Researcher: The target is methyltransferase tdiE from leotiomyceta: MANCPLYRHLKPGGYIEQVEQGVVPKSDDGSTDGTIFEKWGQISVEAGEAFGKTLLIGDLARTKMIEAGFVDVVEERFKCPIGAWPKDPHLKELGRYNYLQWEEGIEGWTMMLLTKILGWQRIEVEVYLAQMRQGLRNRNIHAYQEITIVYGRKPLPGEP

The starting antibody Fv, numbered sequentially along its heavy (H:) and light (L:) chains, is: VH: QVQLQESGPGLVKPSETLSLTCAVSGYSISDILLWGWIRQPPGKGLEWIGSINSSGITYYNPSLKSRVTISVDTSKNQFSLKLSSVTAADTAVYYCAGRSTIDWESHNWGQGTLVTVSS VL: QSVLTQPPSVSAAPGQKVTISCSGSSSNLGNRFISWYQQLPGTAPKRLIYDNSKRPSGIPDRFSGSKSGTSATLGITGLQTGDEADYYCGTDSYTKIGVFGGGTKLEIK

Predicted complex (target, then binder):
């Protein structure tokens, strides 16, 4: 179970769903400010922008889903904790799984992008990832990942 | 210690190409993370022109994008700026700058060189 | 295009404290690290603050920086006549080498 439990919202059944996982960790109490999470957020956004200049493919959005003819289009946003820092048992469980996803995944997510797009040396990426893993273990950083879910229904025959 | 030095003509005629070189000493340009150009028109603020990274990927200010070329010459340990079709609005002090590590403390600036665009 | 906003000028007497503000949006300031630069007349900019609040070696502690929300502040205490300069905020960038505010002229009366 390496993925965020919010994957359960990607159910079929006559609907199409698009899930966007935010790349910028956020906090409600400012505990991410000045930490490696803020640096991760900036690096990820800038690297993604640089990569996107070579790939001109937009994500599905509410507007694009409506333009394609889907109806009853809904956009929902969720805070998925990174780490077991929440007191609420369900959020704590979500945070524990999301922590494992980040701990196991961040090297694979970033190595090519940071070395090939941003021009970092491999050793610099490894130092950076060690700092990020240290931040992931810090329970005083109340970080969450914002998950956006857009879903819509394919109209039935004869529906306008 | 990393040192950067701009060089090039101090006077450029309108419609011609402004061409500057930044010589890097104390460090191999092949080991840089990011190098770039910033300018400052007389009496005005700082404006980012463009950057190039160690993979050769360039980033340009959208307002200048069609006129800017930044390139690297590893054999001379230099990187360069070309700005085509200049006007009097391109008169400025031009700075090269570079960052050798992921930490911002390693960010270095050249001393700057004034380029005047005048007939 | 600069979207970071600074007051055009501030003034204070020697020995006093002054603050210089820098405001922006979530995308160009709130989610980014901020540096502050001092530019004395006729010289290249000198970095006073990086990573929002850290001082490079050799910068005295009377210079301080902070960021909250979409606003950043440079604080200067114990003002000296040699502090008369232009001050710039800038976002630290991994692709652009730097993105700058419009600058603030500090006048010492």
């Amino acid at each position: 179970m390496a993925n965020c439990p919010l994957y359960r919202h990607l159910k079929p059944g006559g609907y199409i769903e698009q899930v966007e996982q935010g790349v910028v960790p956020k906090s409600d109490d400012g505990s991410t400010d000045g930490t490696i999470f803020e640096k991760w957020g900036q690096i990820s956004v800038e690297a993604g922008e640089a990569f996107g200049k070579t790939l001109l493919i937009g994500d599905l959005a509410r507007t694009k889903m409506i333009e394609a003819g889907f109806v009853d289009v809904v956009e929902e946003r969720f805070k998925c904790p990174i780490g077991a820092w929440p007191k609420d048992p369900h959020l704590k469980e979500l945070g524990r799984y999301n922590y494992l996803q980040w701990e196991e995944g961040i090297e694979g997510w970033t190595m090519m992008l940071l070395t090939k797009i941003l021009g970092w040396q491999r050793i610099e990426v490894e130092v950076y990832l060690a700092q990020m893993r240290q931040g992931l273990r810090n329970r005083n950083i109340h970080a969450y990942q914002e998950i956006t879910i857009v879903y819509g229904r394919k109209p039935l025959p004869g529906e306008p | 210690q990393v040192q950067l030095q701009e060089s090039g003509p101090g006077l450029v005629k309108p419609s011609e190409t402004l061409s500057l070189t930044c010589a890097v000493s104390g460090y191999s340009i092949s080991d840089i993370l990011l190098w770039g150009w910033i300018r400052q028109p007389p009496g005005k603020g700082l404006e980012w022109i463009g950057s190039i990274n160690s993979s050769g990927i360039t980033y340009y200010n959208p307002s200048l994008k069609s006129r800017v070329t930044i390139s690297v010459d590893t054999s001379k340990n230099q990187f360069s700026l070309k700005l085509s079709s200049v006007t009097a609005a391109d008169t400025a002090v031009y700075y090269c700058a570079g960052r050798s590590t992921i930490d911002w403390e390693s960010h270095n600036w050249g001393q700057g060189t004034l380029v005047t665009v005048s007939s | 295009q600069s979207v970071l906003t600074q007051p055009p000028s501030v003034s204070a007497a020697p020995g006093q404290k002054v603050t210089i503000s820098c405001s922006g949006s979530s995308s160009n300031l709130g989610n980014r690290f901020i540096s502050w630069y001092q530019q004395l007349p006729g010289t290249a900019p000198k970095r006073l603050i990086y990573d929002n609040s850290k001082r490079p070696s050799g910068i005295p502690d009377r210079f301080s920086g902070s960021k909250s929300g979409t606003s950043a502040t440079l604080g200067i205490t114990g003002l000296q006549t040699g502090d008369e300069a232009d001050y710039y905020c800038g976002t630290d960038s991994y692709t652009k080498i730097g993105v700058f505010g419009g600058g603030t002229k500090l006048e010492i009366k």

Modeller: All structures and binding effects here are computed predictions, not measurements.

Researcher: H:Leu33 rests against target Trp120 and Glu124, while H:Ile32 has no stable contact. What is the predicted impact of H:I32L+H:L33I?

Modeller: Predicted binding strength decreases. The mutant has no reliable bound structure, so contacts cannot explain why.

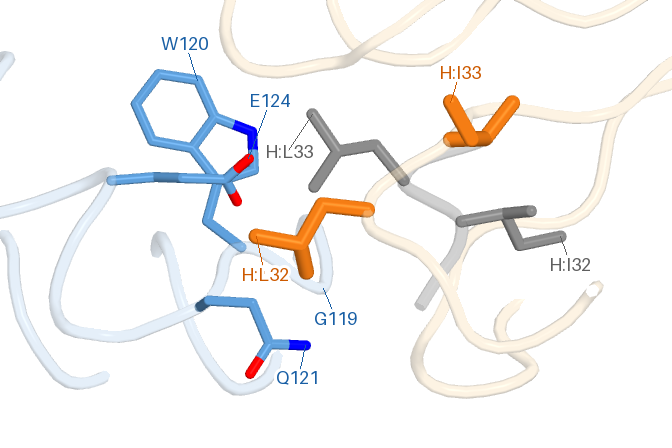
H:I32L+H:L33I overlaid on the earlier pose near target Trp120 and Glu124, with old side chains gray, new ones orange and target residues blue. Only one of the repeated predictions is pictured each time, with dashes for its possible hydrogen bonds; some don't hold up in repeat predictions, and the text doesn't count them.

Researcher: H:Ser54 hydrogen-bonds to the backbone of target Gly119, and H:Ile102 touches Trp120. Should H:S54Y+H:I102L bind worse than the reference, our best design so far?

Modeller: Yes, it is predicted to bind worse, so the starting design stays. Its placement is uncertain, and neither change can be blamed alone.

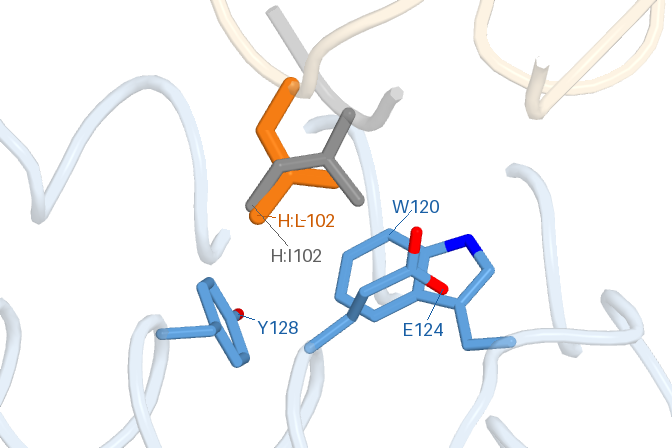
H:I102L beside target Trp120, Glu124 and Tyr128.

Researcher: H:Trp104 has no steady partner. L:Phe33 lies against target Glu38 and Lys39, with its backbone bonded to Gln42. How does H:W104F+L:F33L alter recognition?

Modeller: Modelled recognition improves, and this becomes the reference. Both new side chains touch Gln42, and L:Leu33 keeps the earlier contacts, although H:Leu33 leaves Trp120. Smaller residues may fit this helical surface better, but their contributions are not separated here.

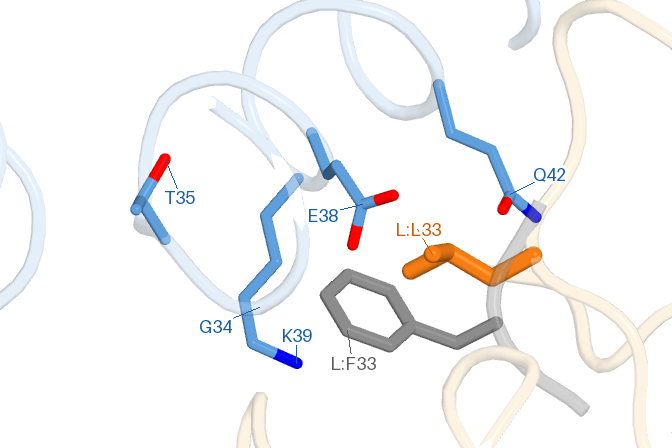
L:F33L with target Glu38, Lys39 and Gln42.

Researcher: L:Tyr94 nestles among target Gln42, Ile43, Glu46 and Trp120, and its backbone bonds to Glu46. Does L:Y94M improve predicted binding?

Modeller: No, predicted binding declines. Methionine keeps Ile43 and Glu46 but loses Gln42 and Trp120, while contacts elsewhere are both gained and lost. The broad aromatic ring probably spans this patch better than a flexible chain.

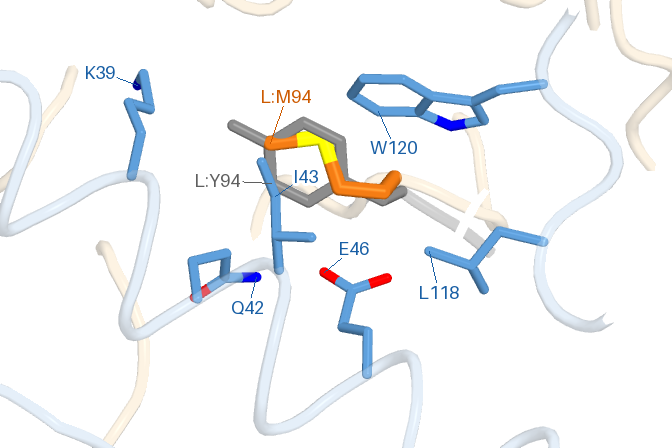
L:Y94M among target Gln42, Ile43, Glu46 and Trp120.

Researcher: L:L33F+L:Y94V replaces that same tyrosine and the leucine touching target Glu38, Lys39 and Gln42. Is it expected to be a better binder?

Modeller: No, it is predicted to be far poorer. Phenylalanine keeps the leucine's contacts, but valine misses Gln42. The antibody shifts, losing contacts from H:Ser54, H:Ile57 and H:Tyr59. Valine may be too short to hold the arrangement, though either change could contribute.

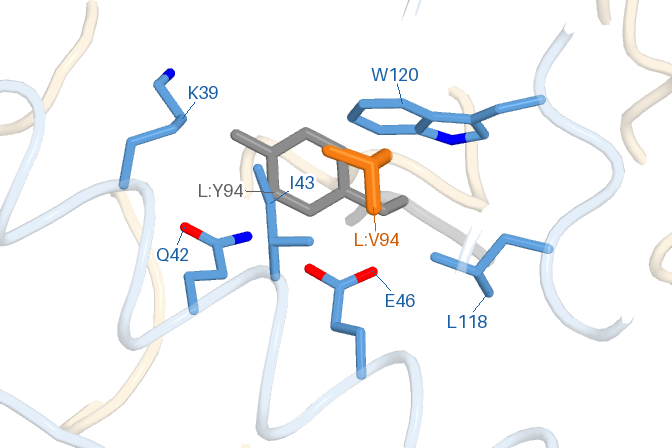
L:Y94V near target Gln42, Ile43, Glu46 and Trp120.

Researcher: L:Asn52 hydrogen-bonds to target Glu38. True or false: L:N52R changes predicted binding very little.

Modeller: True, so the reference stands. Arginine forms a salt bridge with Glu38, and H:Asn53 picks up Leu118. The charge pairing may only repay the cost of desolvating and ordering a long side chain.

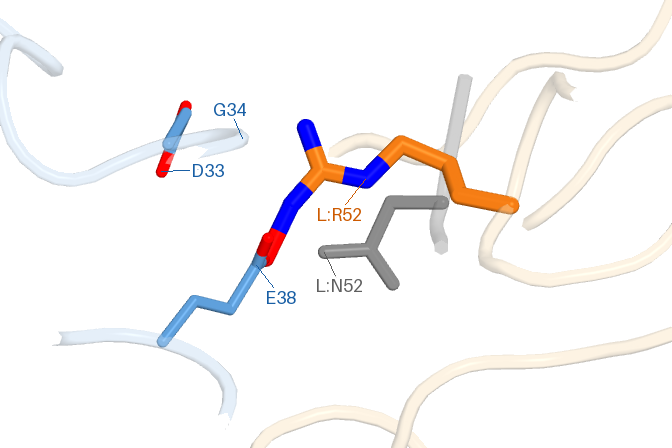
L:N52R with target Asp33, Gly34 and Glu38.

Researcher: Returning to L:Tyr94, between the target's Gln42 helix and Trp120, what is the impact of L:Y94K?

Modeller: Computed binding strength falls sharply, and no dependable pose emerges. A plausible cause is losing the ring while placing a charge beside nonpolar Ile43 and Trp120.

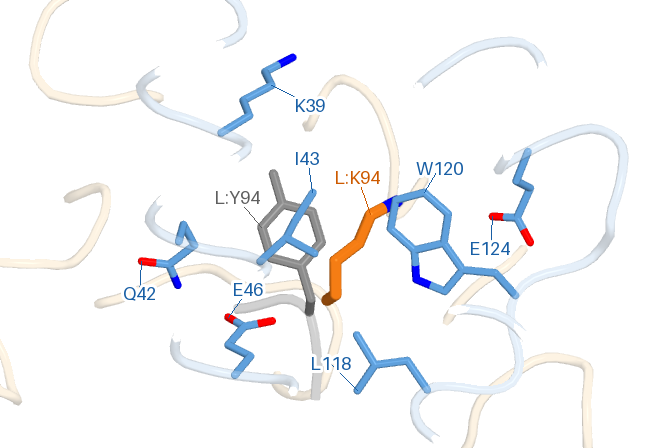
L:Y94K among target Gln42, Ile43, Glu46 and Trp120.

Researcher: H:Phe104, in the third heavy-chain binding loop, touches target Gln42. Should H:F104A bind worse than the reference?

Modeller: No, it is predicted to bind better and becomes the reference. Alanine makes no lasting contact, and L:Asp92 loses its backbone bond to Gln42. However, H:Leu33 regains Trp120, H:Asn53 meets Leu118, and L:Lys54 bonds to the Gly34 backbone. Removing bulk seems to let other loops settle against the target.

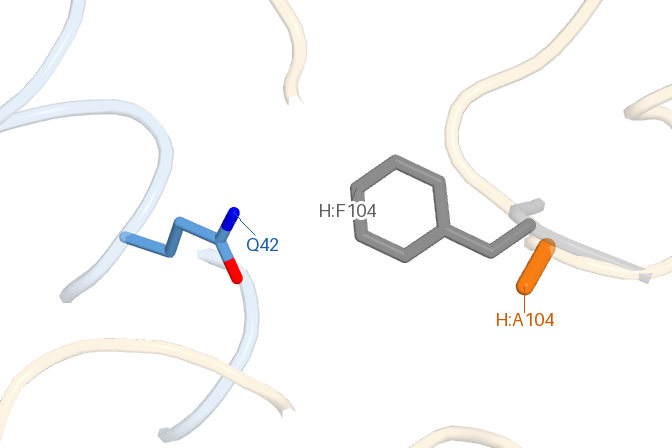
H:F104A beside target Gln42.

Researcher: H:Ser100 grazes target Glu124, and L:Asp51 forms a salt bridge with Lys39. How does H:S100R+L:D51L alter recognition?

Modeller: Predicted recognition worsens greatly, with no trustworthy placement. Leucine cannot pair with the charge of Lys39, and arginine may crowd the heavy-chain loop, but neither explanation is isolated.

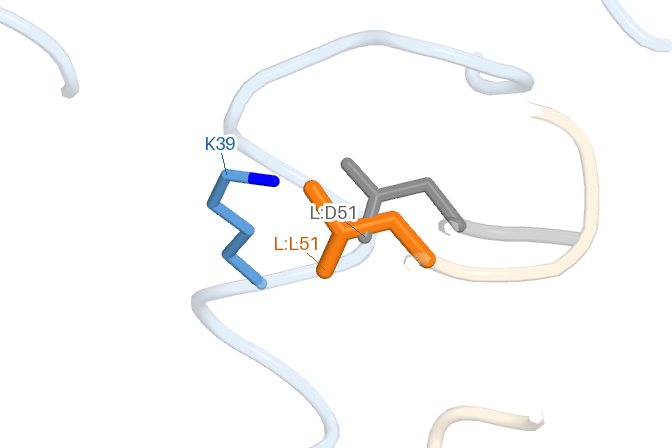
L:D51L overlaid on the earlier pose beside target Lys39.

Researcher: H:Ser30 only brushes target Gln121. Does H:S30T improve predicted binding?

Modeller: No, predicted binding is on a par, and serine stays. Threonine is just as marginal a contact, so its extra methyl probably has little to act on. Elsewhere, L:Thr95 loses its packing against Glu46.

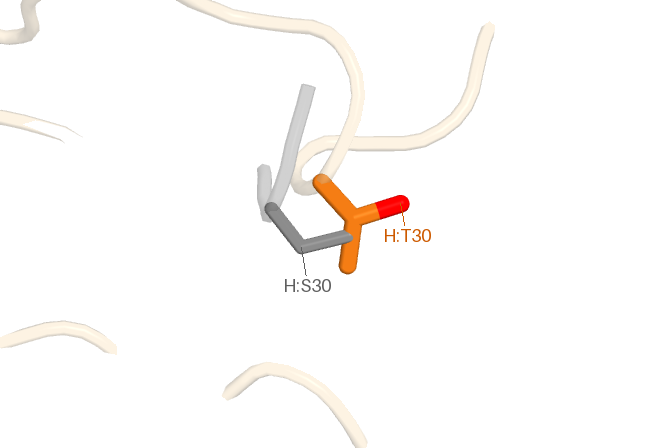
H:S30T, with no target residue near enough to draw.

Researcher: L:Arg32 touches target Gln42 and forms salt bridges with Glu46 and Glu49. L:Leu33 sits against Glu38 and Lys39. Is L:R32K+L:L33F expected to be the better binder?

Modeller: No, it is modelled as poorer. Lysine keeps Gln42 and Glu46 but misses Glu49, while phenylalanine retains the leucine's partners. L:Asp92 regains its bond to Gln42, and L:Thr95 loses one to Glu46. Either the altered polar contacts or the bulkier ring could be responsible.

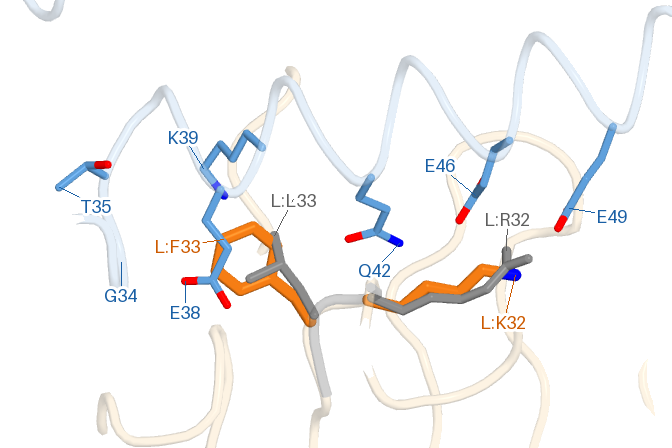
L:R32K+L:L33F along target Glu38, Lys39, Gln42, Glu46 and Glu49.

Researcher: H:Ser55 bonds to the backbone of target Thr115. H:Tyr59 bonds to that of Ile117 and touches Ala50. True or false: H:S55Q+H:Y59M changes predicted binding very little.

Modeller: True, and the reference is kept. Glutamine leans on Gly119 instead, and methionine finds no steady partner. The old hydrogen bonds appear dispensable, or the new packing offsets their loss.

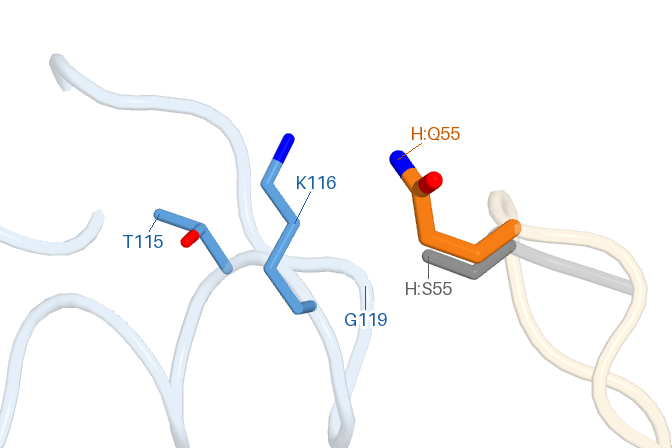
H:S55Q near target Thr115, Lys116 and Gly119.

Researcher: L:Thr95 lies against target Glu46 and bonds to it through both backbone and side chain. What is the impact of replacing it and that same tyrosine, in H:Y59L+L:T95S?

Modeller: Expected binding strength drops steeply, and the structure is too uncertain to give contacts. Losing the tyrosine is tolerated in the previous mutant, so threonine's methyl may matter, or branched leucine may fit badly where methionine is accepted.

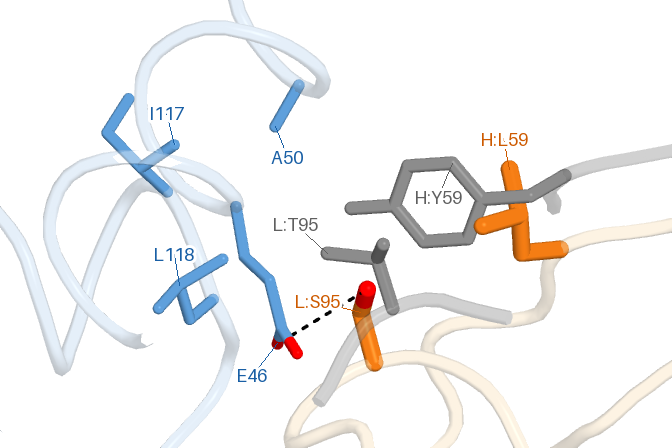
H:Y59L+L:T95S with target Glu46, Ala50, Ile117 and Leu118.

Researcher: L:Leu33 still touches target Glu38 and Lys39, with a backbone bond to Gln42. Does L:L33F alone improve predicted binding?

Modeller: No, predicted binding declines greatly. Phenylalanine has the same partners, so local contacts do not explain it. L:Asp92 gains a bond to Gln42, while H:Asn53 loses its bond to the Ile117 backbone, suggesting the ring disturbs how the antibody sits. This isolates a preference for leucine in this reference.

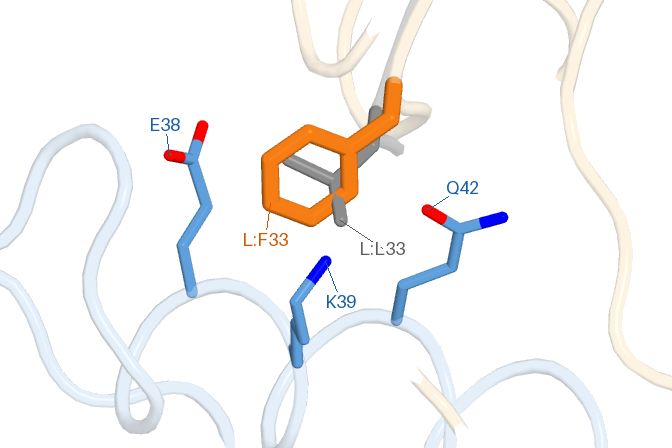
L:L33F against target Glu38, Lys39 and Gln42.

Researcher: H:Ser54 bonds to the backbone of target Gly119, and L:Arg32 engages Gln42, Glu46 and Glu49. Is H:S54R+L:R32T expected to beat the reference?

Modeller: Yes, it is the better predicted binder and is carried forward. H:Arg54 lies along Gly119 and forms a salt bridge with Glu124. L:Thr32 keeps Gln42 but gives up both salt bridges. H:Tyr59 also loses its Ile117 bond, and L:Tyr94 its packing against Glu46. The new charge pair may outweigh these losses, or threonine may simply fit better.

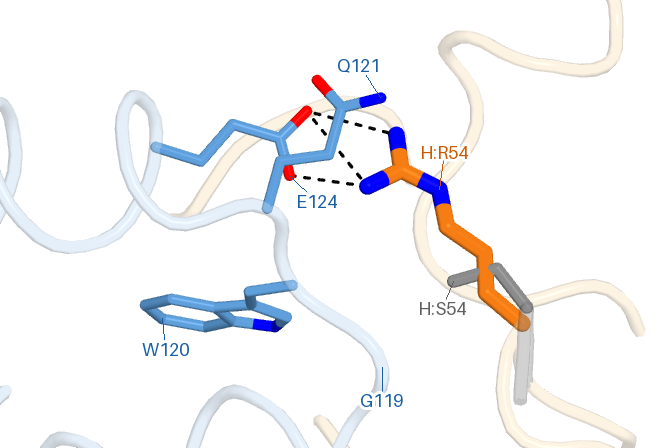
H:S54R beside target Gly119, Trp120, Gln121 and Glu124.

Researcher: Which design is best overall?

Modeller: The one carrying H:S54R+H:W104A+L:R32T+L:F33L. It is predicted to bind far better than the start, with a confidently modelled interface.

Its sequence is: VH: QVQLQESGPGLVKPSETLSLTCAVSGYSISDILLWGWIRQPPGKGLEWIGSINRSGITYYNPSLKSRVTISVDTSKNQFSLKLSSVTAADTAVYYCAGRSTIDAESHNWGQGTLVTVSS VL: QSVLTQPPSVSAAPGQKVTISCSGSSSNLGNTLISWYQQLPGTAPKRLIYDNSKRPSGIPDRFSGSKSGTSATLGITGLQTGDEADYYCGTDSYTKIGVFGGGTKLEIK

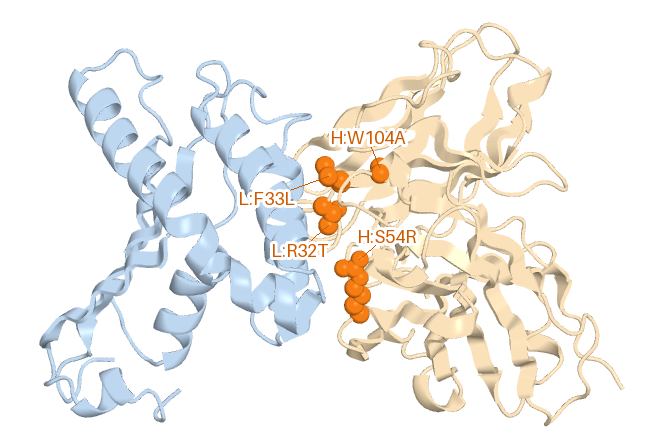
The final complex, with the target pale blue, the binder pale orange and side chains that differ from the start as orange spheres.

Researcher: What does this target want from a binder?

Modeller: The predictions favor a light chain fitted closely to the target helix bearing Glu38 to Glu46. That means an aromatic L:Tyr94 against Gln42 and Ile43, and leucine at L:33. Acidic L:Asp51 facing Lys39 and L:Thr95 facing Glu46 also look worth keeping, though their evidence comes from paired changes.

On the heavy chain, they favor a small residue at H:104, with nonpolar H:Leu33 and H:Ile102 retained against target Trp120. Arginine at H:54, reaching Glu124, is favored together with threonine at L:32.

They argue against methionine or lysine at L:94, probably valine too, and against phenylalanine at L:33 or H:104. An extra contact is not enough on its own: a new salt bridge at L:52 leaves predicted binding level, whereas trimming a contacting ring at H:104 improves it.